The target was a RAMA domain-containing protein from Pseudonocardiaceae.

Target sequence: MNQLDLADSDYDRVMLLARAWQVSGGEAVRRLLDHFVREVGTPAAGQEPADDGVPIYADYGGERVEARYHKATKRVDITSGVLAGRSYKSPSGAAMGVVQALNPNVHNNRNGWSFWFIAENGEALQTIRP

Starting minibinder: SPMSREDILANIFVGKILLEEIRAGNENARRVFREYRRKVFGPAREFGGSNDEEDAEEFLAILRRMLAAQ

Structure prediction before any mutation:
Amino acid sequence: MNQLDLADSDYDRVMLLARAWQVSGGEAVRRLLDHFVREVGTPAAGQEPADDGVPIYADYGGERVEARYHKATKRVDITSGVLAGRSYKSPSGAAMGVVQALNPNVHNNRNGWSFWFIAENGEALQTIRP
Amino acid sequence: SPMSREDILANIFVGKILLEEIRAGNENARRVFREYRRKVFGPAREFGGSNDEEDAEEFLAILRRMLAAQ
């Protein structure tokens, strides 16, 4: 009885989720609204962390860059400053990305295992290298 | 043309839901996610994870980086 006109991309996303949940499109919309309410009403997080990762940092060019190192994937996700939100497949990739961004006029090749330090104890990331 | 900000945000929201479902063991969500990532990034895009959960995490990381570059 009720009708709703959706842009094609919105319709496709709703029906894709309906398939994932094995429910009707209407129920998928209801669940989407529930997800929205949970995200808005969540006091602390609101973040979408798969795992927390190990908090790490680097001091480069007088700036501290904070990130998270994920042991299972070796990925590094930048969490601070103008680079926040960038993700790299390795500590060395992240180090090169930081150097490229903060000082583009120099060679950016760096050993990420010695570039990054563990926030908890100040030791080089290499101490937990797999 | 580049993905719009609104499409990036919508893809992040859908991707977060699919990751939650993958972590909960929903086999339909694994299958749907594999189709969705091809639709969003094309069939040639490689993902480096060992499993669907890691690939979904990479999917979200890529989109968050695209959003930050806006």
């Amino acid at each position: 009885m009720n009708q709703l006109d959706l842009a094609d991309s919105d319709y496709d996303r709703v029906m894709l989720l309906a398939r994932a949940w094995q429910v009707s499109g209407g129920e998928a919309v209801r669940r989407l609204l529930d997800h929205f309410v949970r995200e808005v009403g969540t006091p602390a997080a609101g973040q979408e962390p798969a795992d927390d990762g190990v908090p790490i940092y680097a001091d480069y060019g007088g700036e501290r860059v904070e990130a998270r190192y994920h042991k299972a994937t070796k990925r590094v996700d930048i969490t601070s400053g103008v680079l926040a939100g960038r993700s790299y497949k390795s500590p060395s990739g992240a180090a090169m990305g930081v150097v490229q961004a903060l000082n583009p006029n120099v060679h950016n090749n760096r050993n990420g295992w010695s570039f990054w330090f563990i926030a908890e104890n100040g030791e080089a990331l290499q101490t937990i290298r797999p | 043309s580049p993905m719009s900000r609104e499409d990036i945000l919508a893809n992040i929201f859908v991707g977060k839901i699919l990751l939650e479902e993958i972590r909960a063991g929903n086999e339909n969500a694994r299958r749907v996610f594999r189709e969705y990532r091809r639709k969003v990034f094309g069939p040639a895009r490689e993902f480096g994870g060992s499993n669907d959960e890691e690939d979904a995490e990479e999917f979200l990381a890529i989109l968050r980086r695209m959003l930050a570059a806006q």

Every structure and every verdict on binding here was computed, and none came from an experiment.

The first swap, E46V, replaced a glutamate in a binder loop that had no steady contact with the target. Computed binding stayed about level, and the starting design remained the parent sequence. The valine found no partner either, although binder F13 lost contact with target H35 and E39.

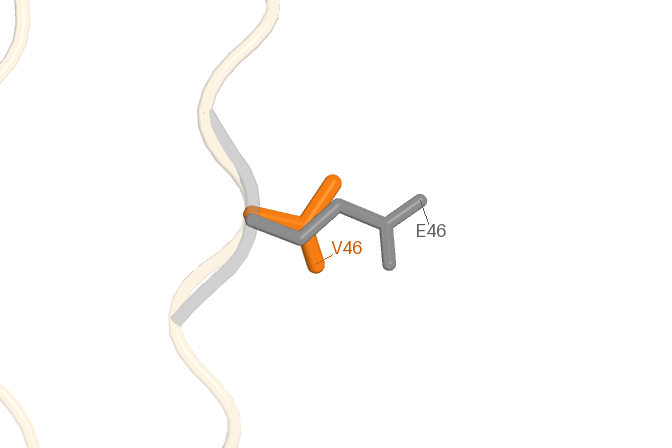
E46V, with no target residue near enough to draw; in the close-ups the old side chain is gray, the new one orange and target residues blue. Dashes in these pictures mark polar contacts in a single prediction; the text follows the consensus of the predictions, so the two can differ.

K16H, in the binder's first helix, removed a lysine that formed a salt bridge with target E39. The score did not separate this variant from the parent sequence, which stayed in place. The histidine only grazed target H35, the pose shifted, binder F13 left target E39, and binder E20 lost its salt bridge to target R38. Why these losses cost so little was unclear.

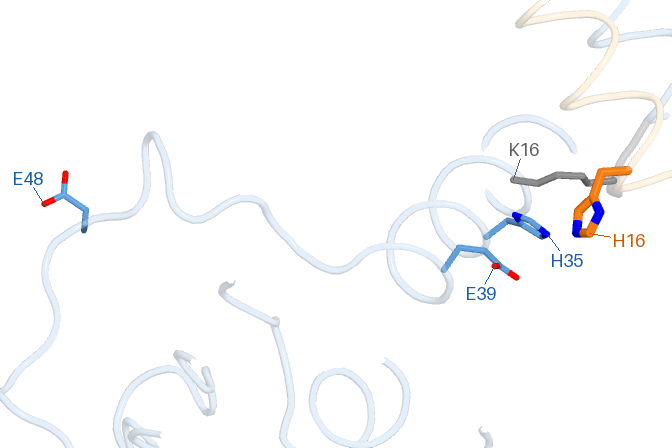
K16H with target H35, E39 and E48.

In the second helix, V32T changed a valine that rested against target L16, R19 and A20. The swap was predicted to weaken binding and was dropped. In a shifted pose, threonine kept L16 and A20 but lost R19. It is nearly the same shape as valine, so the likely cost was a hydroxyl on a largely nonpolar patch with no compensating hydrogen bond.

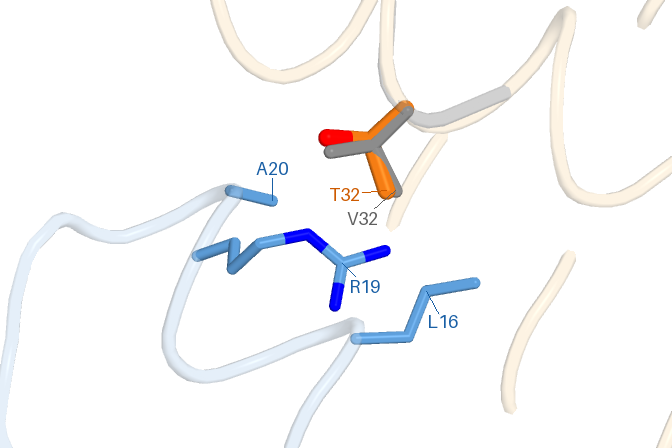
V32T with target L16, R19 and A20.

E58A shortened a glutamate in the third helix that had no lasting contact with the target. Predicted binding was essentially unchanged, and the swap was not kept. Alanine made no steady contact either, as expected outside the interface.

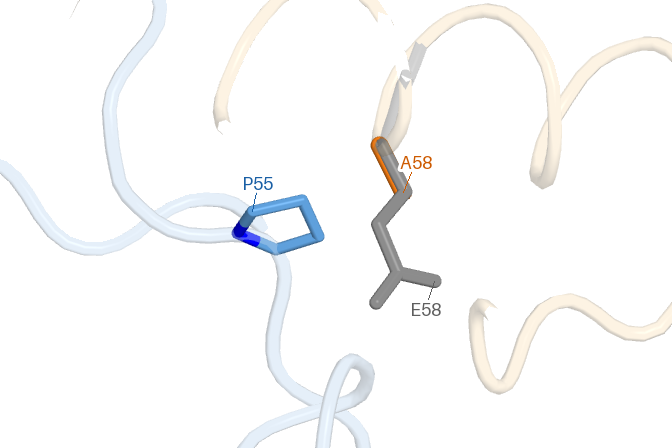
E58A with target P55.

V14H put an imidazole in the first helix, where valine had packed against target R13 and L17. Computed binding went down, so the valine stayed. Histidine reached the same residues, but binder F13 lost target H35, and binder Y36 lost its hydrogen bond to target R13. The larger, more polar ring probably fitted poorly and disturbed its neighbors.

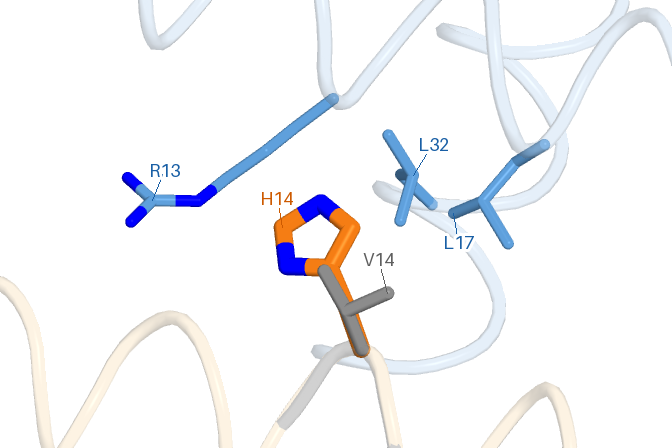
V14H with target R13, L17 and L32.

R23Q took the charge off a first-helix residue with no consistent target partner. The variant was on a par with the parent sequence and was set aside. Although the pose moved, glutamine also stayed unengaged, suggesting that this side chain contributed little.

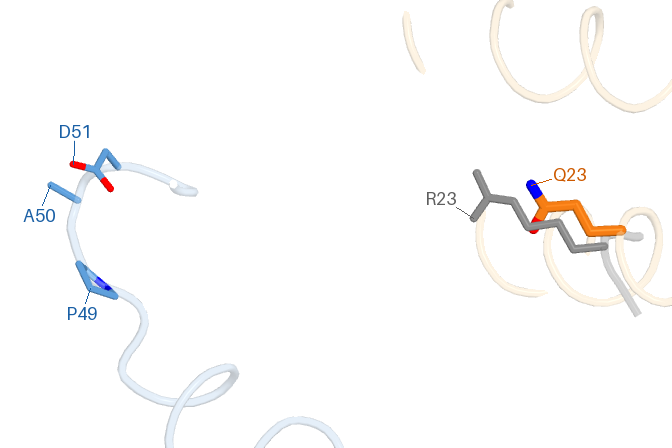
R23Q with target P49, A50 and D51.

Y36F removed the hydroxyl from a second-helix tyrosine that hydrogen-bonded to target R13 and leaned on target L16. This variant was superior by the score and became the parent sequence. Phenylalanine kept the L16 contact and gave up the hydrogen bond. Burying a hydroxyl means stripping away its water, and the bond to R13 may not have repaid that cost.

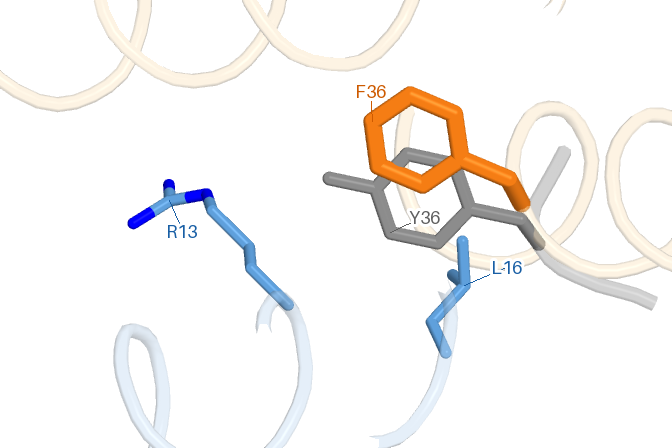
Y36F with target R13 and L16.

On this new background, L18A trimmed a first-helix leucine that lay against target L17. It was predicted to weaken binding and was discarded. Alanine held no steady contact and the pose shifted, presumably because a methyl group was too short to cover the hydrophobic surface there.

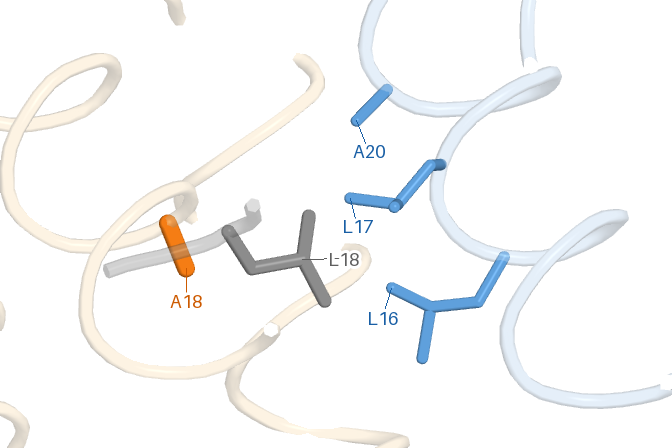
L18A with target L16, L17 and A20.

K16H was then tried alongside Y36F, again replacing the lysine paired with target E39. This time computed binding went down, and the lysine was retained. Histidine had no stable partner, and in the shifted pose binder F13 lost target E39 while binder E20 came close to that like-charged residue. Being shorter and mostly neutral, histidine probably could not offset the acidic groups as lysine had.

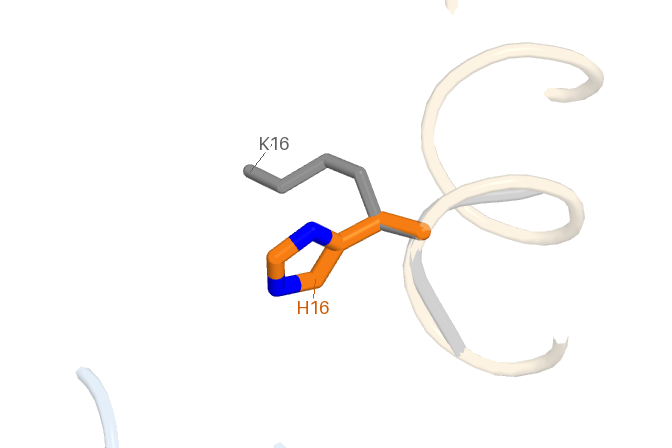
K16H, with no target residue close enough to be drawn.

I17F enlarged a first-helix isoleucine nestled among target L17, W21 and H35. The variant was far inferior by the score and was rejected. No reliable pose emerged, so its contacts could not be read. A plausible explanation was that the rigid ring did not fit a space already well filled by isoleucine.

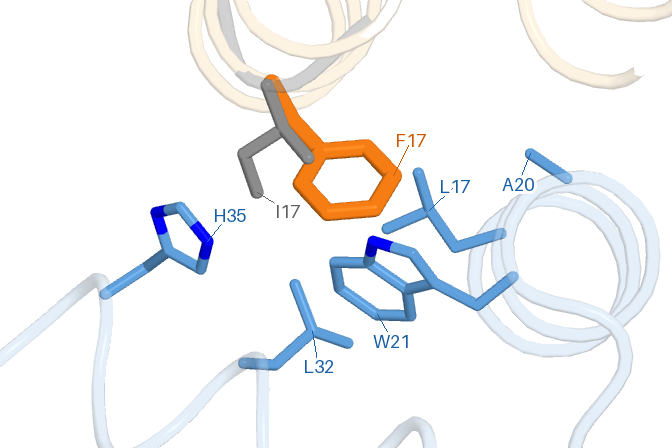
I17F laid onto the parent sequence's pose, with target L17, A20, W21, L32 and H35.

N28M replaced a second-helix asparagine that touched target A20 and Q22 and hydrogen-bonded to the latter. Computed binding fell sharply, and the swap was not carried forward. Methionine kept only A20, the pose changed, and binder F13 lost target E39. A long nonpolar chain seemed ill suited to this polar edge beside a target loop.

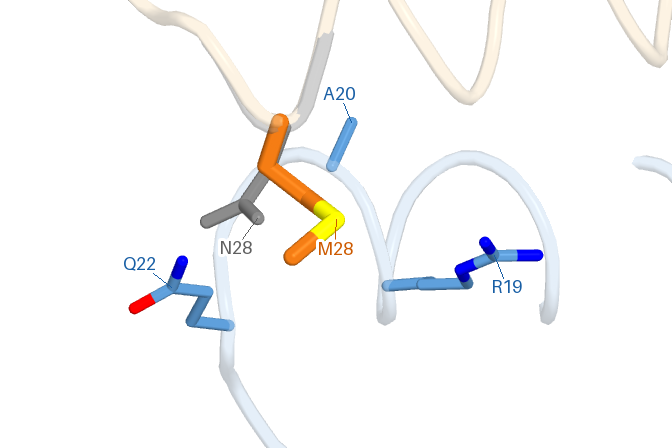
N28M with target R19, A20 and Q22.

L18F placed an aromatic ring at the leucine that contacted target L17. It was predicted to strengthen binding, and it joined Y36F in the parent sequence. The phenylalanine spread across target L16, L17 and A20, and binder E35 gained packing against L16 as well. Together with the alanine result, this suggested that position 18 rewarded fuller coverage of the helix's hydrophobic face.

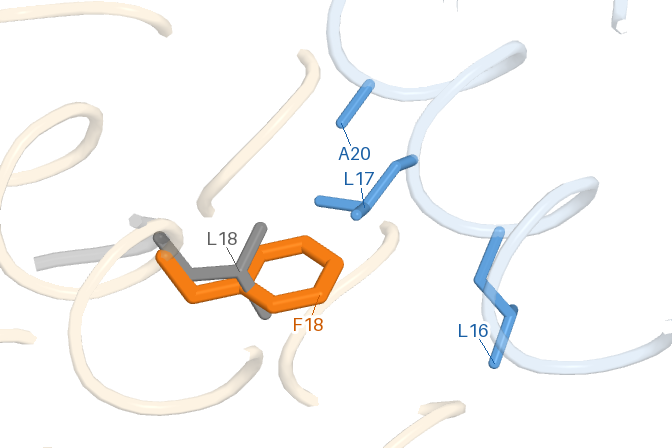
L18F with target L16, L17 and A20.

N28S shortened the asparagine, which in this parent sequence touched target A20 and Q22 without a steady hydrogen bond. The result was roughly a tie by the score, so asparagine stayed. In a shifted pose, serine held both contacts and hydrogen-bonded to Q22. A compact polar residue apparently sufficed where methionine had not.

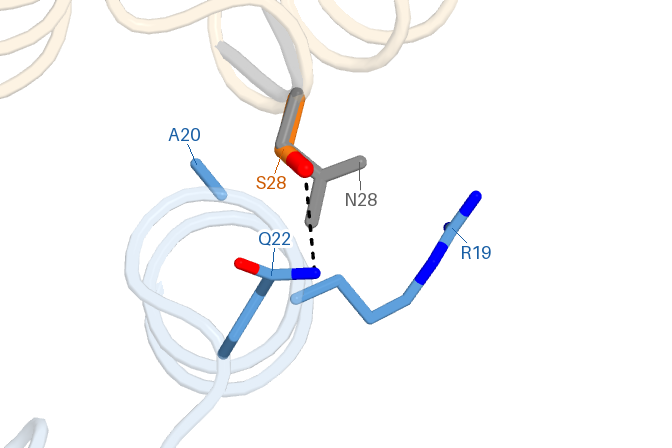
N28S with target R19, A20 and Q22.

E35P changed a second-helix glutamate that packed against target L16 and formed a salt bridge with target R19. The variant was inferior by the score and was dropped. Proline merely brushed R19, and the pose moved. Because proline both removes the charge and breaks a helix's backbone hydrogen bonding, either effect could have been responsible.

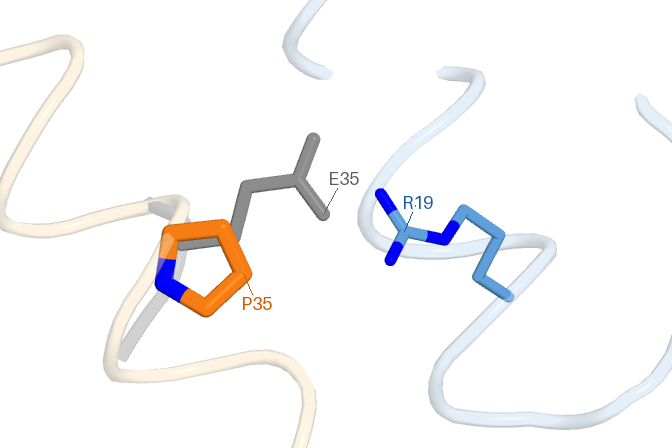
E35P with target R19.

V32E introduced a charge at the valine lying on target L16, R19 and A20. Computed binding barely moved, and the parent sequence was left as it was. The glutamate gave up L16, kept R19 and A20, and formed a salt bridge with R19. Meanwhile binder E35 lost its own bridge to R19, binder F18 lost target A20, and binder K39 gained packing on target D12. Unlike threonine, glutamate seemed to pay for its polarity, though the charge pair had only changed hands.

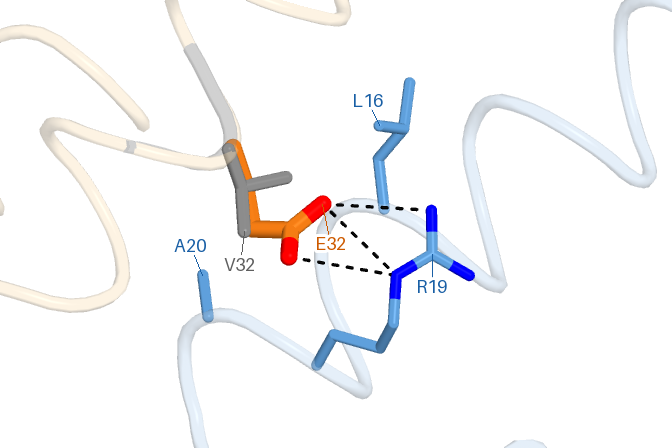
V32E with target L16, R19 and A20.

K39M replaced the second-helix lysine that formed a salt bridge with target D12. No clear change in binding was predicted, and the swap was not adopted. Methionine packed against target D12 and L16, and binder E20 picked up a salt bridge to target R38. These gains may have balanced the lost charge pair.

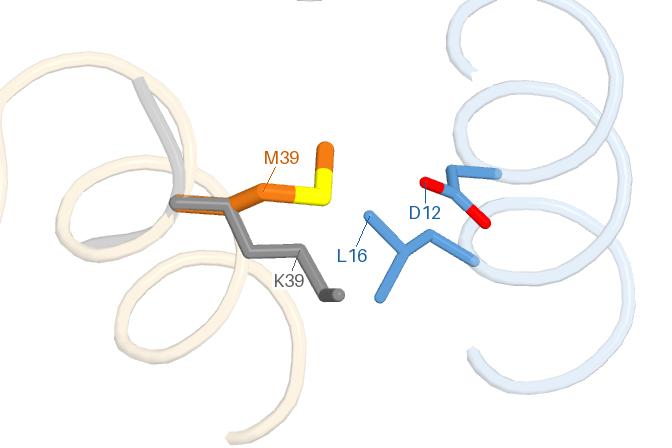
K39M with target D12 and L16.

K16H came up again, now with both Y36F and L18F present and the lysine still bridged to target E39. It was predicted to weaken binding and was left out. Histidine made no steady contact, and binder F13 lost its packing against the target's F36. The salt bridge thus appeared useful, though the earlier tie on the starting design suggested that its value depended on context.

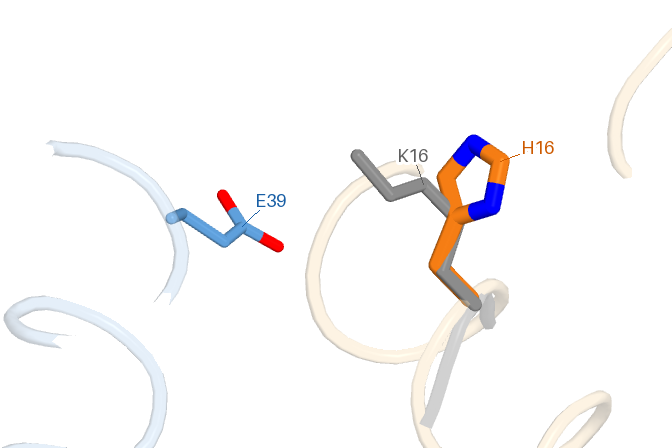
K16H with target E39.

N26E altered the loop between the binder's first and second helices, where asparagine hydrogen-bonded to the backbone of target A20. Computed binding went down steeply, and the swap was rejected. The variant could not be placed on the target with confidence. Asparagine's amide can donate a hydrogen bond to a backbone carbonyl, whereas a charged glutamate cannot, so an anchor was probably lost; the loop's shape may also have suffered.

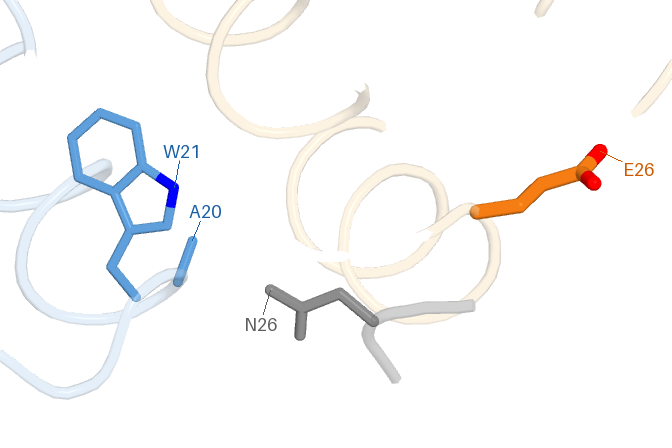
N26E laid onto the parent sequence's pose, with target A20 and W21.

The best design overall carried L18F and Y36F. It was far superior to the start by the score, and its interface was predicted with confidence.

Final sequence: SPMSREDILANIFVGKIFLEEIRAGNENARRVFREFRRKVFGPAREFGGSNDEEDAEEFLAILRRMLAAQ

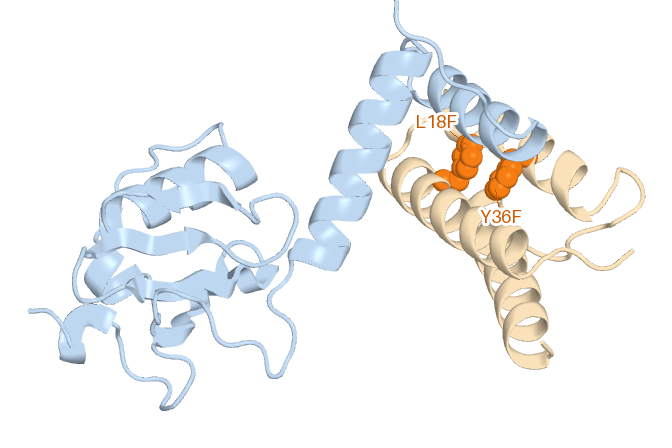
The final complex, with the target pale blue, the binder pale orange and the side chains that differ from the start as orange spheres.

For this target, the predictions favored a close hydrophobic fit over L16, L17, A20 and W21. On the binder, that meant phenylalanine at 18 and 36, with the smaller branched V14, I17 and V32 beside them. Binder F13 covered target L32, H35, F36 and E39, but was never varied. Bulk had to suit the site: a phenyl ring helped at 18, whereas the same ring at 17, histidine at 14, alanine at 18 and threonine at 32 were all disfavored.

Around that core, the predictions favored asparagine at binder position 26 for the target's A20 backbone, a small polar residue at 28 for target Q22, lysine at 16 for target E39, and a glutamate at 35 or 32 for target R19. Glutamate at 26, methionine at 28, proline at 35 and, on the improved backgrounds, histidine at 16 were the swaps to avoid. Position 39 accepted lysine or methionine, and the swaps at 23, 46 and 58, which had no steady target contacts, made little predicted difference.